The target is a histidine kinase from Actinomycetes, possibly a single domain of it.

Target sequence: MTQVREIMTSDPACVDSSDTVAHAARKMADADVGALPIRGEDNQLKGMLTDRDIVVRVLAEGKDPVALHASELARGDVVTVRPDDDVAEALDKMARHQVRRLPVVEGQRLVGIVAQADAARHLDERKVGGTVESISES

Starting minibinder: GEESEEERRFTKEVIEMFAEEYRAMAREDDSGEISEDEFARIMVRLFVRFGPENPELFQKVAQRMYDRFEEALSR

Predicted complex (target, then binder):
């Protein structure tokens, strides 16, 4: 089967430990995504930052996005996949955890990101089966 | 309280851009209601456009928009 490494983005846009929330917001807008991985010094995955995190935990609470570092919003419960994982399993994980992007890690190191659209497009391109299974709305 | 003309103009610009972003985003989502994900996506874009140049005023406008959004969800 197709492995995540075959469809992942190997050099993903990331939030670095030194980024302010304002800089992270700009990275999200520039990349047109709602979530970015937070990367530590040794390229270790520290978490994911979402546009919802910025709105709810920063803007709505009156915190200063220019003074606050994005790493302060990191959570320890980030769902991940490995490069050798089956793409179908990555899609299932996205559905179960209601996320559209998963960081790809080897051990604790961030090596890429896989997006639902890329994974679904790849399965659709496997026209050999002739059947595109209906993906439930989500 | 009283708003200065500058504050009123800034607020109008932010709200107008919100409406533009929403129309661009929701063209195929017919309902007229904005989801939490759509709201968050737009607010980050508004912050990037308006926040760095006038952070205190943007914070006021953003807070009001967030409060109204939350009120709409609870009705």
């Amino acid at each position: 089967m197709t492995q995540v490494r075959e469809i992942m983005t190997s050099d993903p846009a990331c939030v670095d430990s030194s980024d302010t929330v304002a800089h992270a917001a700009r990275k999200m807008a520039d990349a047109d995504v709602g979530a970015l991985p937070i990367r530590g010094e040794d390229n270790q995955l520290k978490g994911m930052l979402t546009d919802r995190d910025i709105v709810v935990r920063v803007l709505a609470e009156g915190k200063d996005p220019v003074a606050l570092h994005a790493s302060e919003l990191a959570r320890g419960d980030v769902v991940t996949v490995r490069p050798d994982d089956d793409v179908a399993e990555a899609l299932d994980k996205m559905a179960r955890h209601q996320v559209r992007r998963l960081p790809v890690v080897e051990g604790q190191r961030l090596v890429g990101i896989v997006a639902q659209a890329d994974a679904a497009r790849h399965l659709d391109e496997r026209k050999v089966g002739g059947t595109v299974e209906s993906i439930s709305e989500s | 309280g009283e708003e200065s003309e500058e504050e009123r103009r800034f607020t109008k610009e932010v709200i107008e851009m919100f409406a533009e972003e929403y129309r661009a985003m929701a063209r195929e989502d017919d309902s007229g209601e904005i989801s939490e994900d759509e709201f968050a996506r737009i607010m980050v874009r508004l912050f990037v456009r308006f926040g760095p140049e006038n952070p205190e005023l943007f914070q006021k406008v953003a807070q009001r928009m967030y409060d109204r959004f939350e009120e709409a969800l609870s009705r």

Every structure and outcome here is a computed prediction rather than a laboratory measurement.

## Round 1: Position 41

Q: Binder R41, in helix 2, forms salt bridges with target D32 and D51. What does R41->S do?

A: Predicted affinity falls sharply, and no reliable binding pose emerges. Serine is short and uncharged, so it probably cannot span the two acids. The starting design remains the current lead.

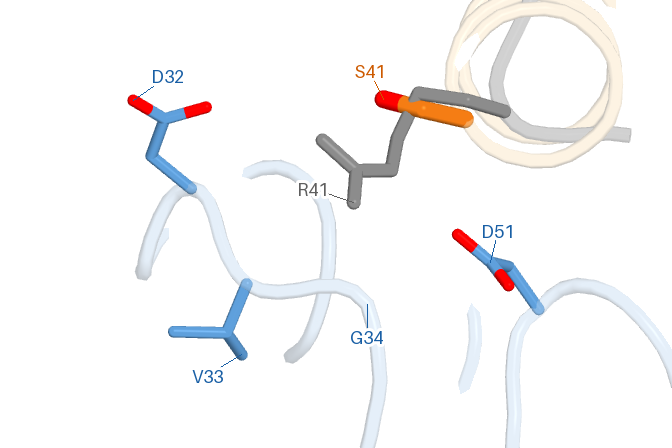
R41->S near target D32 and D51, with the old side chain gray, the new one orange and target residues blue. Throughout, dashed lines are the polar contacts of just the one model drawn; the text goes by what most predictions agree on, which may be fewer bonds.

## Round 2: Positions 40 and 59

Q: Binder A40 rests against target D51 and R52. Binder Q59, in helix 3, hydrogen-bonds to the backbone of target L59 and touches G62. What follows from A40->H with Q59->L?

A: Predicted affinity rises greatly, making this the current lead. H40 keeps alanine's partners and adds target V55, the new leucine meets target L59 and P65, and binder Q63 gains a hydrogen bond to target A60's backbone. Better coverage of nonpolar surface is a likely reason, though neither mutation is tested alone.

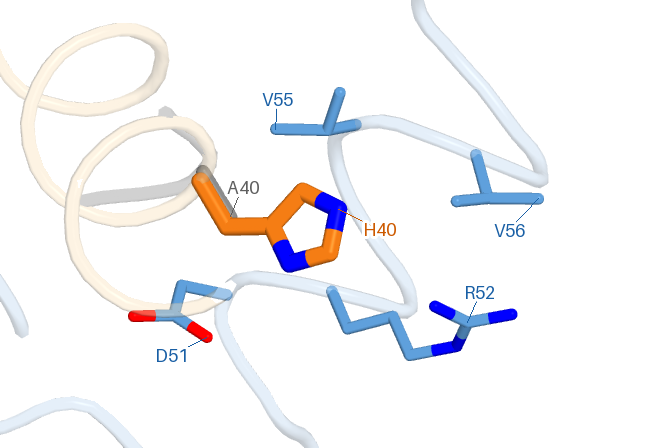
A40->H beside target D51, R52, V55 and V56.

## Round 3: Positions 45 and 63

Q: Binder R45 pairs with target D32, while binder Q63 touches target A60 and bonds to its backbone. How does R45->M with Q63->E fare?

A: Predicted affinity falls steeply, with no credible pose, so both are discarded. Methionine cannot form a salt bridge, and glutamate lacks glutamine's hydrogen-bond donor. Either loss could be responsible.

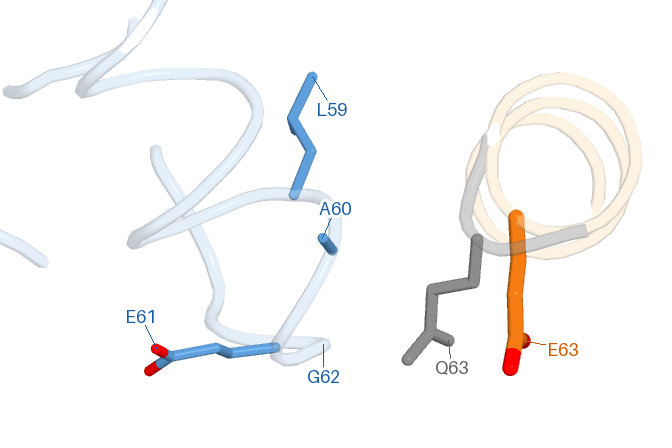
Q63->E near target L59, A60, E61 and G62.

## Round 4: Position 37

Q: In the current lead, binder D37 forms a salt bridge with target R100. What happens with D37->T?

A: Predicted affinity falls, and D37 stays. Threonine only grazes target D51 and R100, suggesting that the charge pair is useful.

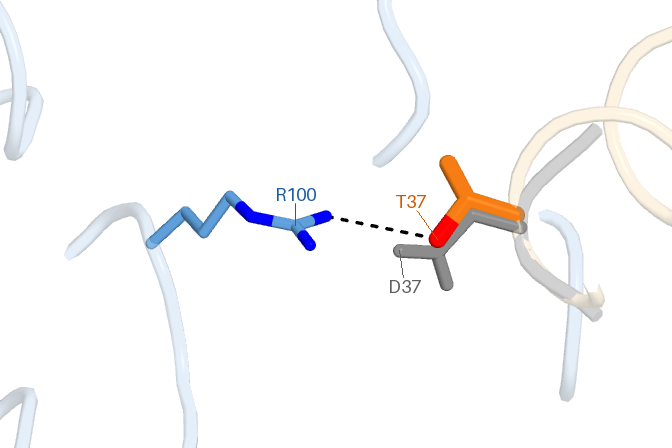
D37->T beside target R100.

## Round 5: Position 55

Q: Binder P55, in helix 3, has no lasting contact with the target. Does P55->L matter?

A: Predicted affinity rises, and this becomes the current lead. Leucine settles against target P65, plausibly extending the hydrophobic interface; removing proline may also change the helix locally. Binder R41 now lies near the similarly charged target R100.

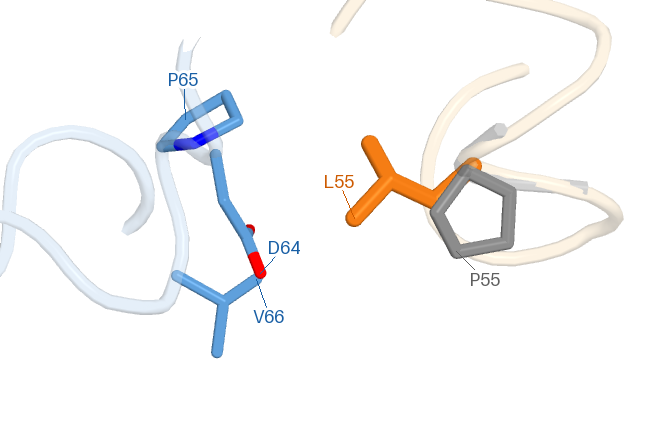
P55->L near target D64, P65 and V66.

## Round 6: Positions 59 and 63

Q: Binder L59 leans on target L59, and binder Q63 bonds to target A60. What about L59->S with Q63->T?

A: Predicted affinity falls a long way, and neither is kept. Both shorter side chains merely brush the target, and the hydrogen bond disappears. New contacts from binder L55 to target V66 and binder Y66 to target V56 apparently cannot compensate.

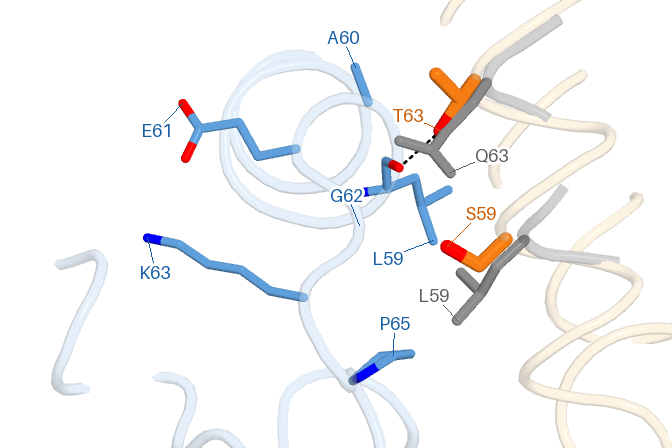
L59->S and Q63->T along target residues L59 to K63 and P65.

## Round 7: Positions 39 and 44

Q: Binder F39 skims target V55, while binder V44 sits against target A25, D51 and I54. What comes of F39->Y with V44->E?

A: Predicted affinity falls heavily and the pose becomes uncertain, so the current lead stands. Burying glutamate in a mostly nonpolar site beside an aspartate is the likelier cause, but tyrosine may contribute.

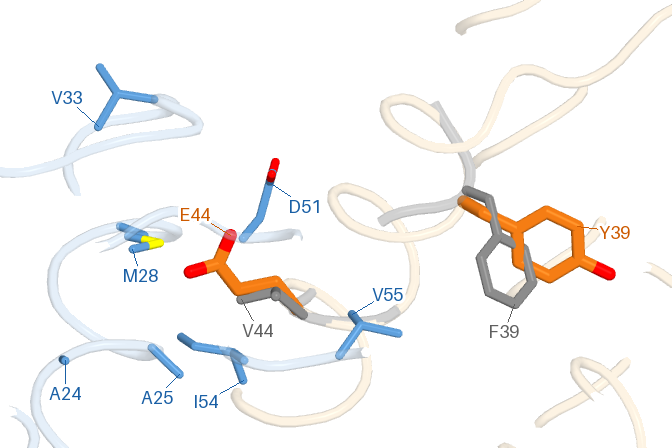
V44->E and F39->Y, overlaid on the earlier pose, near target A25, D51, I54 and V55.

## Round 8: Position 73

Q: Binder L73, late in helix 3, has no regular target partner. What is the effect of L73->E?

A: Predicted affinity holds steady, and the mutation is left behind. Glutamate finds no partner either. Binder R41 is no longer close to target R100, without evident benefit.

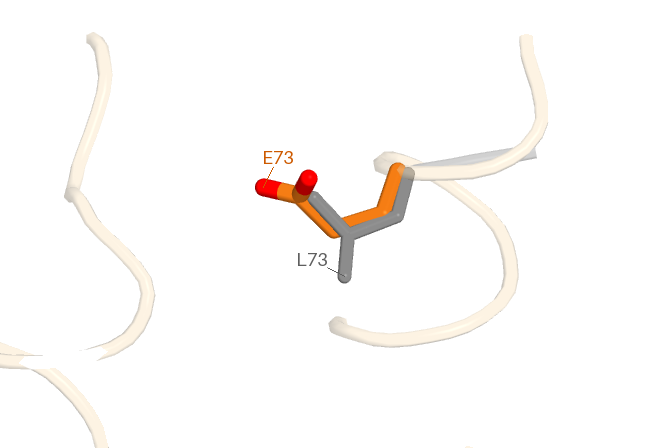
L73->E, with no target residue close enough to draw.

## Round 9: Position 44

Q: Binder V44 contacts target A25, D51 and I54. How does V44->I compare?

A: Predicted affinity is about the same, so valine stays. Isoleucine keeps those contacts and adds target V55. The site seems to accept a slightly larger hydrophobic residue without rewarding it.

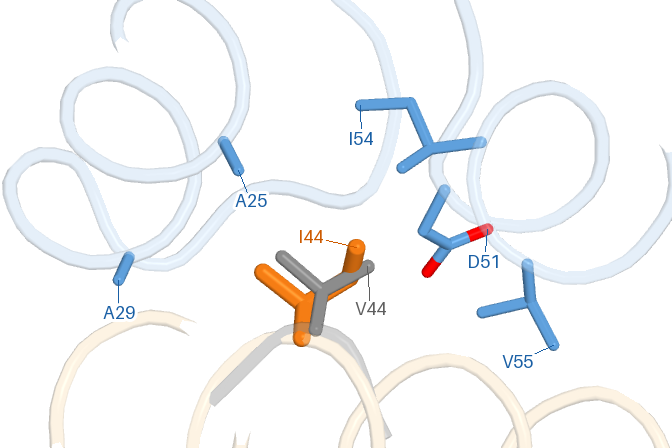
V44->I among target A25, A29, D51, I54 and V55.

## Round 10: Position 9

Q: Binder R9, in helix 1, does not consistently touch the target. What does R9->A change?

A: Predicted affinity hardly moves, and R9 is retained. Alanine also makes no steady contact, as expected away from the interface.

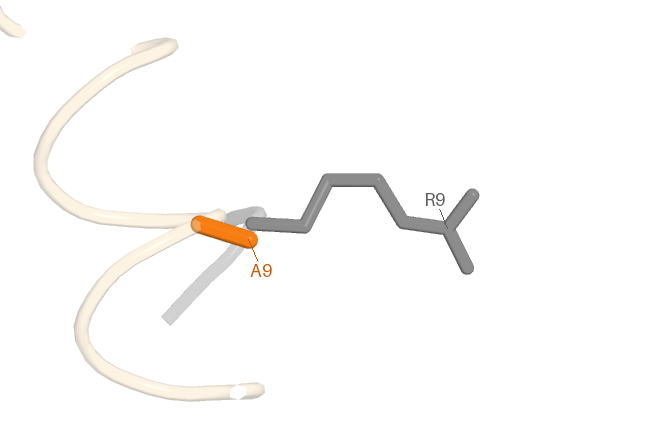
R9->A, with no target residue in range.

## Round 11: Position 48

Q: Binder V48 nestles against target A25, R26 and A29. What results from V48->A?

A: There is a large fall in predicted affinity, so valine stays. Alanine scarcely reaches those residues, probably leaving a gap that valine's methyl groups fill.

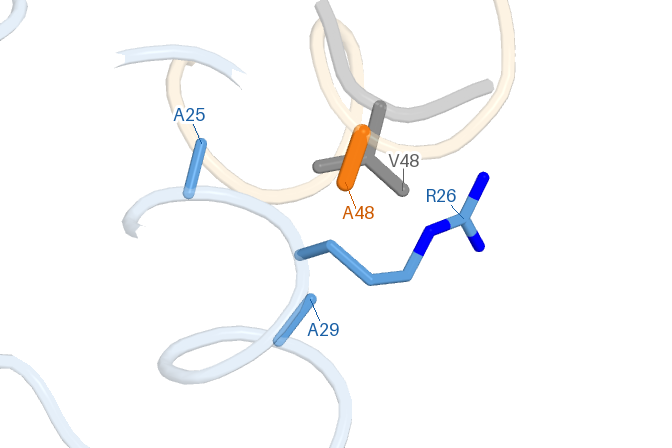
V48->A facing target A25, R26 and A29.

## Round 12: Position 28

Q: Binder E28 lies in a loop with no stable target contact. How does E28->Q turn out?

A: Predicted affinity is essentially unchanged, as is the current lead. Glutamine likewise stays clear of the target, so this charge seems unimportant.

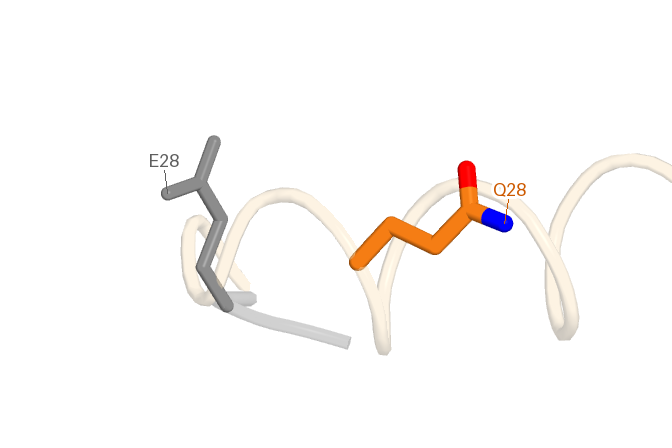
E28->Q, with the old binder overlaid on the new pose and no target residue nearby.

## Round 13: Position 63

Q: Binder Q63 touches target A60 and hydrogen-bonds to its backbone. What does Q63->R bring?

A: Predicted affinity stays level, and glutamine is kept. Arginine preserves both interactions, presumably because it too is long and can donate a hydrogen bond.

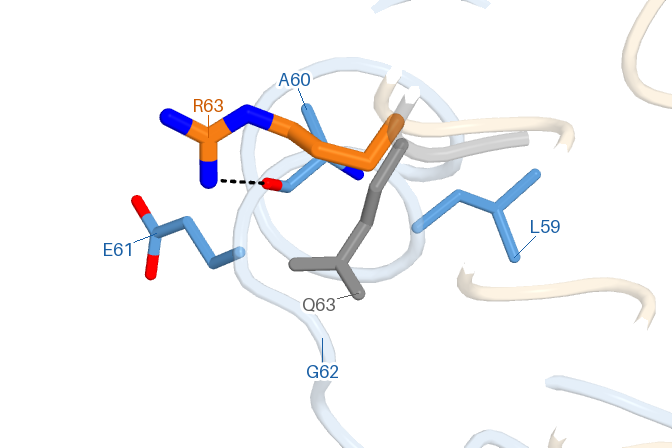
Q63->R near target L59, A60, E61 and G62.

## Round 14: Positions 13 and 63

Q: Binder E13, in helix 1, lacks a steady target contact, while Q63 engages target A60. What if E13->R accompanies Q63->R?

A: Again predicted affinity shows little change, and neither is adopted. R63 holds on to target A60 and R13 finds no partner, so the charge reversal appears immaterial.

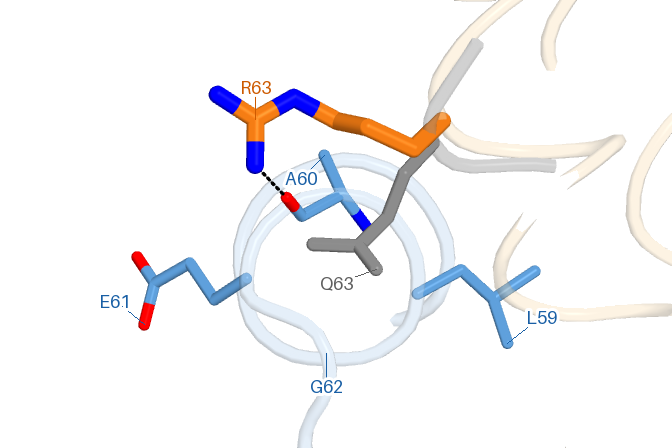
Q63->R in the double mutant, beside target residues L59 to G62.

## Round 15: Positions 55 and 66

Q: Binder L55 touches target P65, and binder Y66 touches target A60. What follows from L55->M with Y66->W?

A: Predicted affinity falls, and both are set aside. Methionine keeps P65 and tryptophan adds target V55 and V56, but binder L59 and Q63 lose their packing on target L59 and A60. The larger ring may displace its neighbours, although the two mutations cannot be separated.

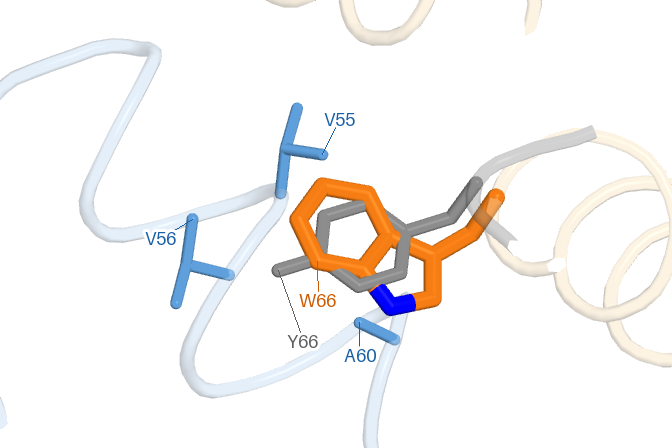
Y66->W against target V55, V56 and A60.

## Round 16: Positions 41 and 43

Q: Binder R41 now touches target V33, pairs with D51 and lies near R100. Binder M43 contacts target V55. How does R41->Y with M43->F fare?

A: Predicted affinity falls, leaving the current lead in place. Y41 hydrogen-bonds to target D32, F43 adds target L59, and binder H40 reaches target V56. These gains may not repay the lost D51 salt bridge and binder Q63's lost packing on target A60.

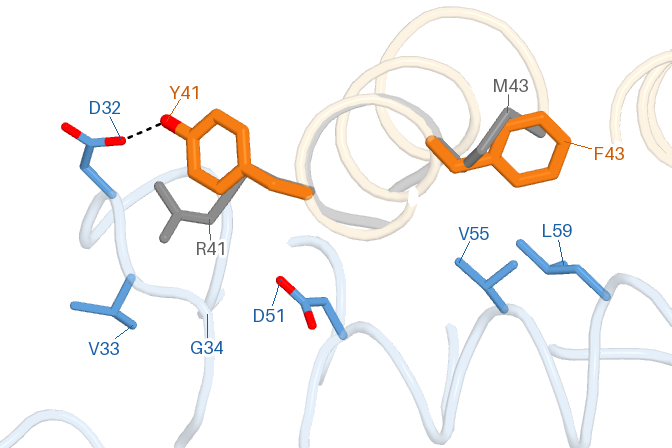
R41->Y and M43->F near target D32, D51, V55 and L59.

## Round 17: Positions 45 and 58

Q: Binder R45 pairs with target D32, and binder F58 lightly touches target L59. What happens with R45->M and F58->H?

A: Predicted affinity falls sharply, and the pair is dropped. Neither new residue holds a target contact. Binder R41 trades its D51 salt bridge for a bond to D32's backbone, and binder L59 leaves target L59. Both designs containing R45->M suffer large predicted losses, which implicates arginine's removal without isolating it.

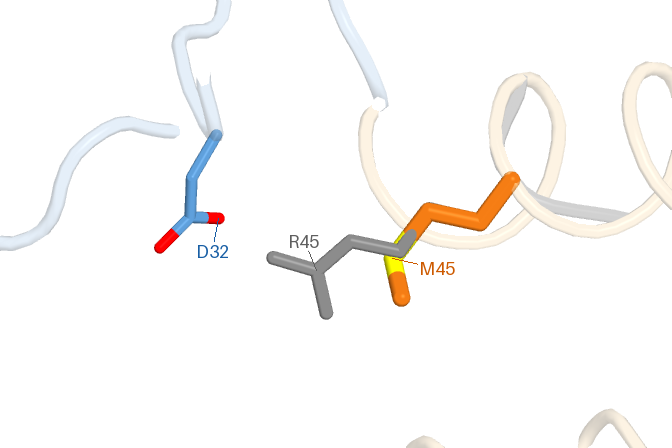
R45->M beside target D32.

## Round 18: Position 43

Q: Binder M43 lies against target V55. What does M43->V do?

A: Predicted affinity falls markedly, so methionine stays. Valine still touches V55, but binder Q63 loses its hydrogen bond to target A60. The contacts only partly explain so large a drop; a short, branched side chain may alter how the binder's helices sit.

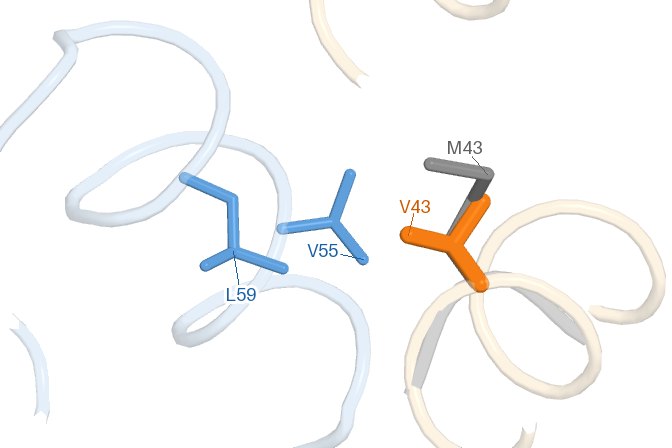
M43->V near target V55 and L59.

## The resulting design

The best design is the current lead from round 5, carrying A40->H, P55->L and Q59->L. Its predicted affinity is far above the starting design's, and its interface is modelled with confidence.

Final sequence: GEESEEERRFTKEVIEMFAEEYRAMAREDDSGEISEDEFHRIMVRLFVRFGPENLELFLKVAQRMYDRFEEALSR

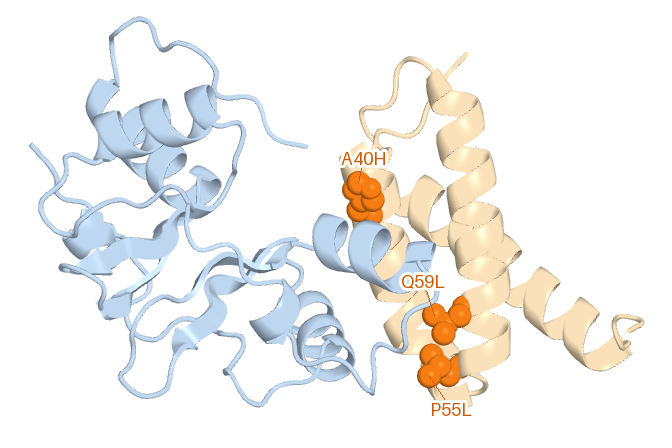
The final complex, with the target pale blue, the binder pale orange and the changed side chains as orange spheres.

## What this target wants

The predictions favor a hydrophobic face on binder helix 2: methionine at 43 against target V55, valine or isoleucine at 44 against A25 and I54, and valine at 48 against A25, R26 and A29. Binder F47, never varied, covers target A22, A25, L59 and P65. Around this face they favor complementary charges, with binder D37 meeting target R100, R41 meeting D51 and, less certainly, R45 meeting D32.

On helix 3, they favor leucine at 55 against target P65, glutamine or arginine at 63 to bond with A60's backbone, and leucine at 59, whose support comes jointly with histidine at 40.

They disfavor shrinking binder positions 41, 43 or 48, removing the salt bridges and, judging from paired mutations, placing acids at 44 or 63. Extra aromatic bulk at 43 or 66 adds contacts but appears only in designs with lower predicted affinity, while the changes tried at 9, 13, 28 and 73 make little difference.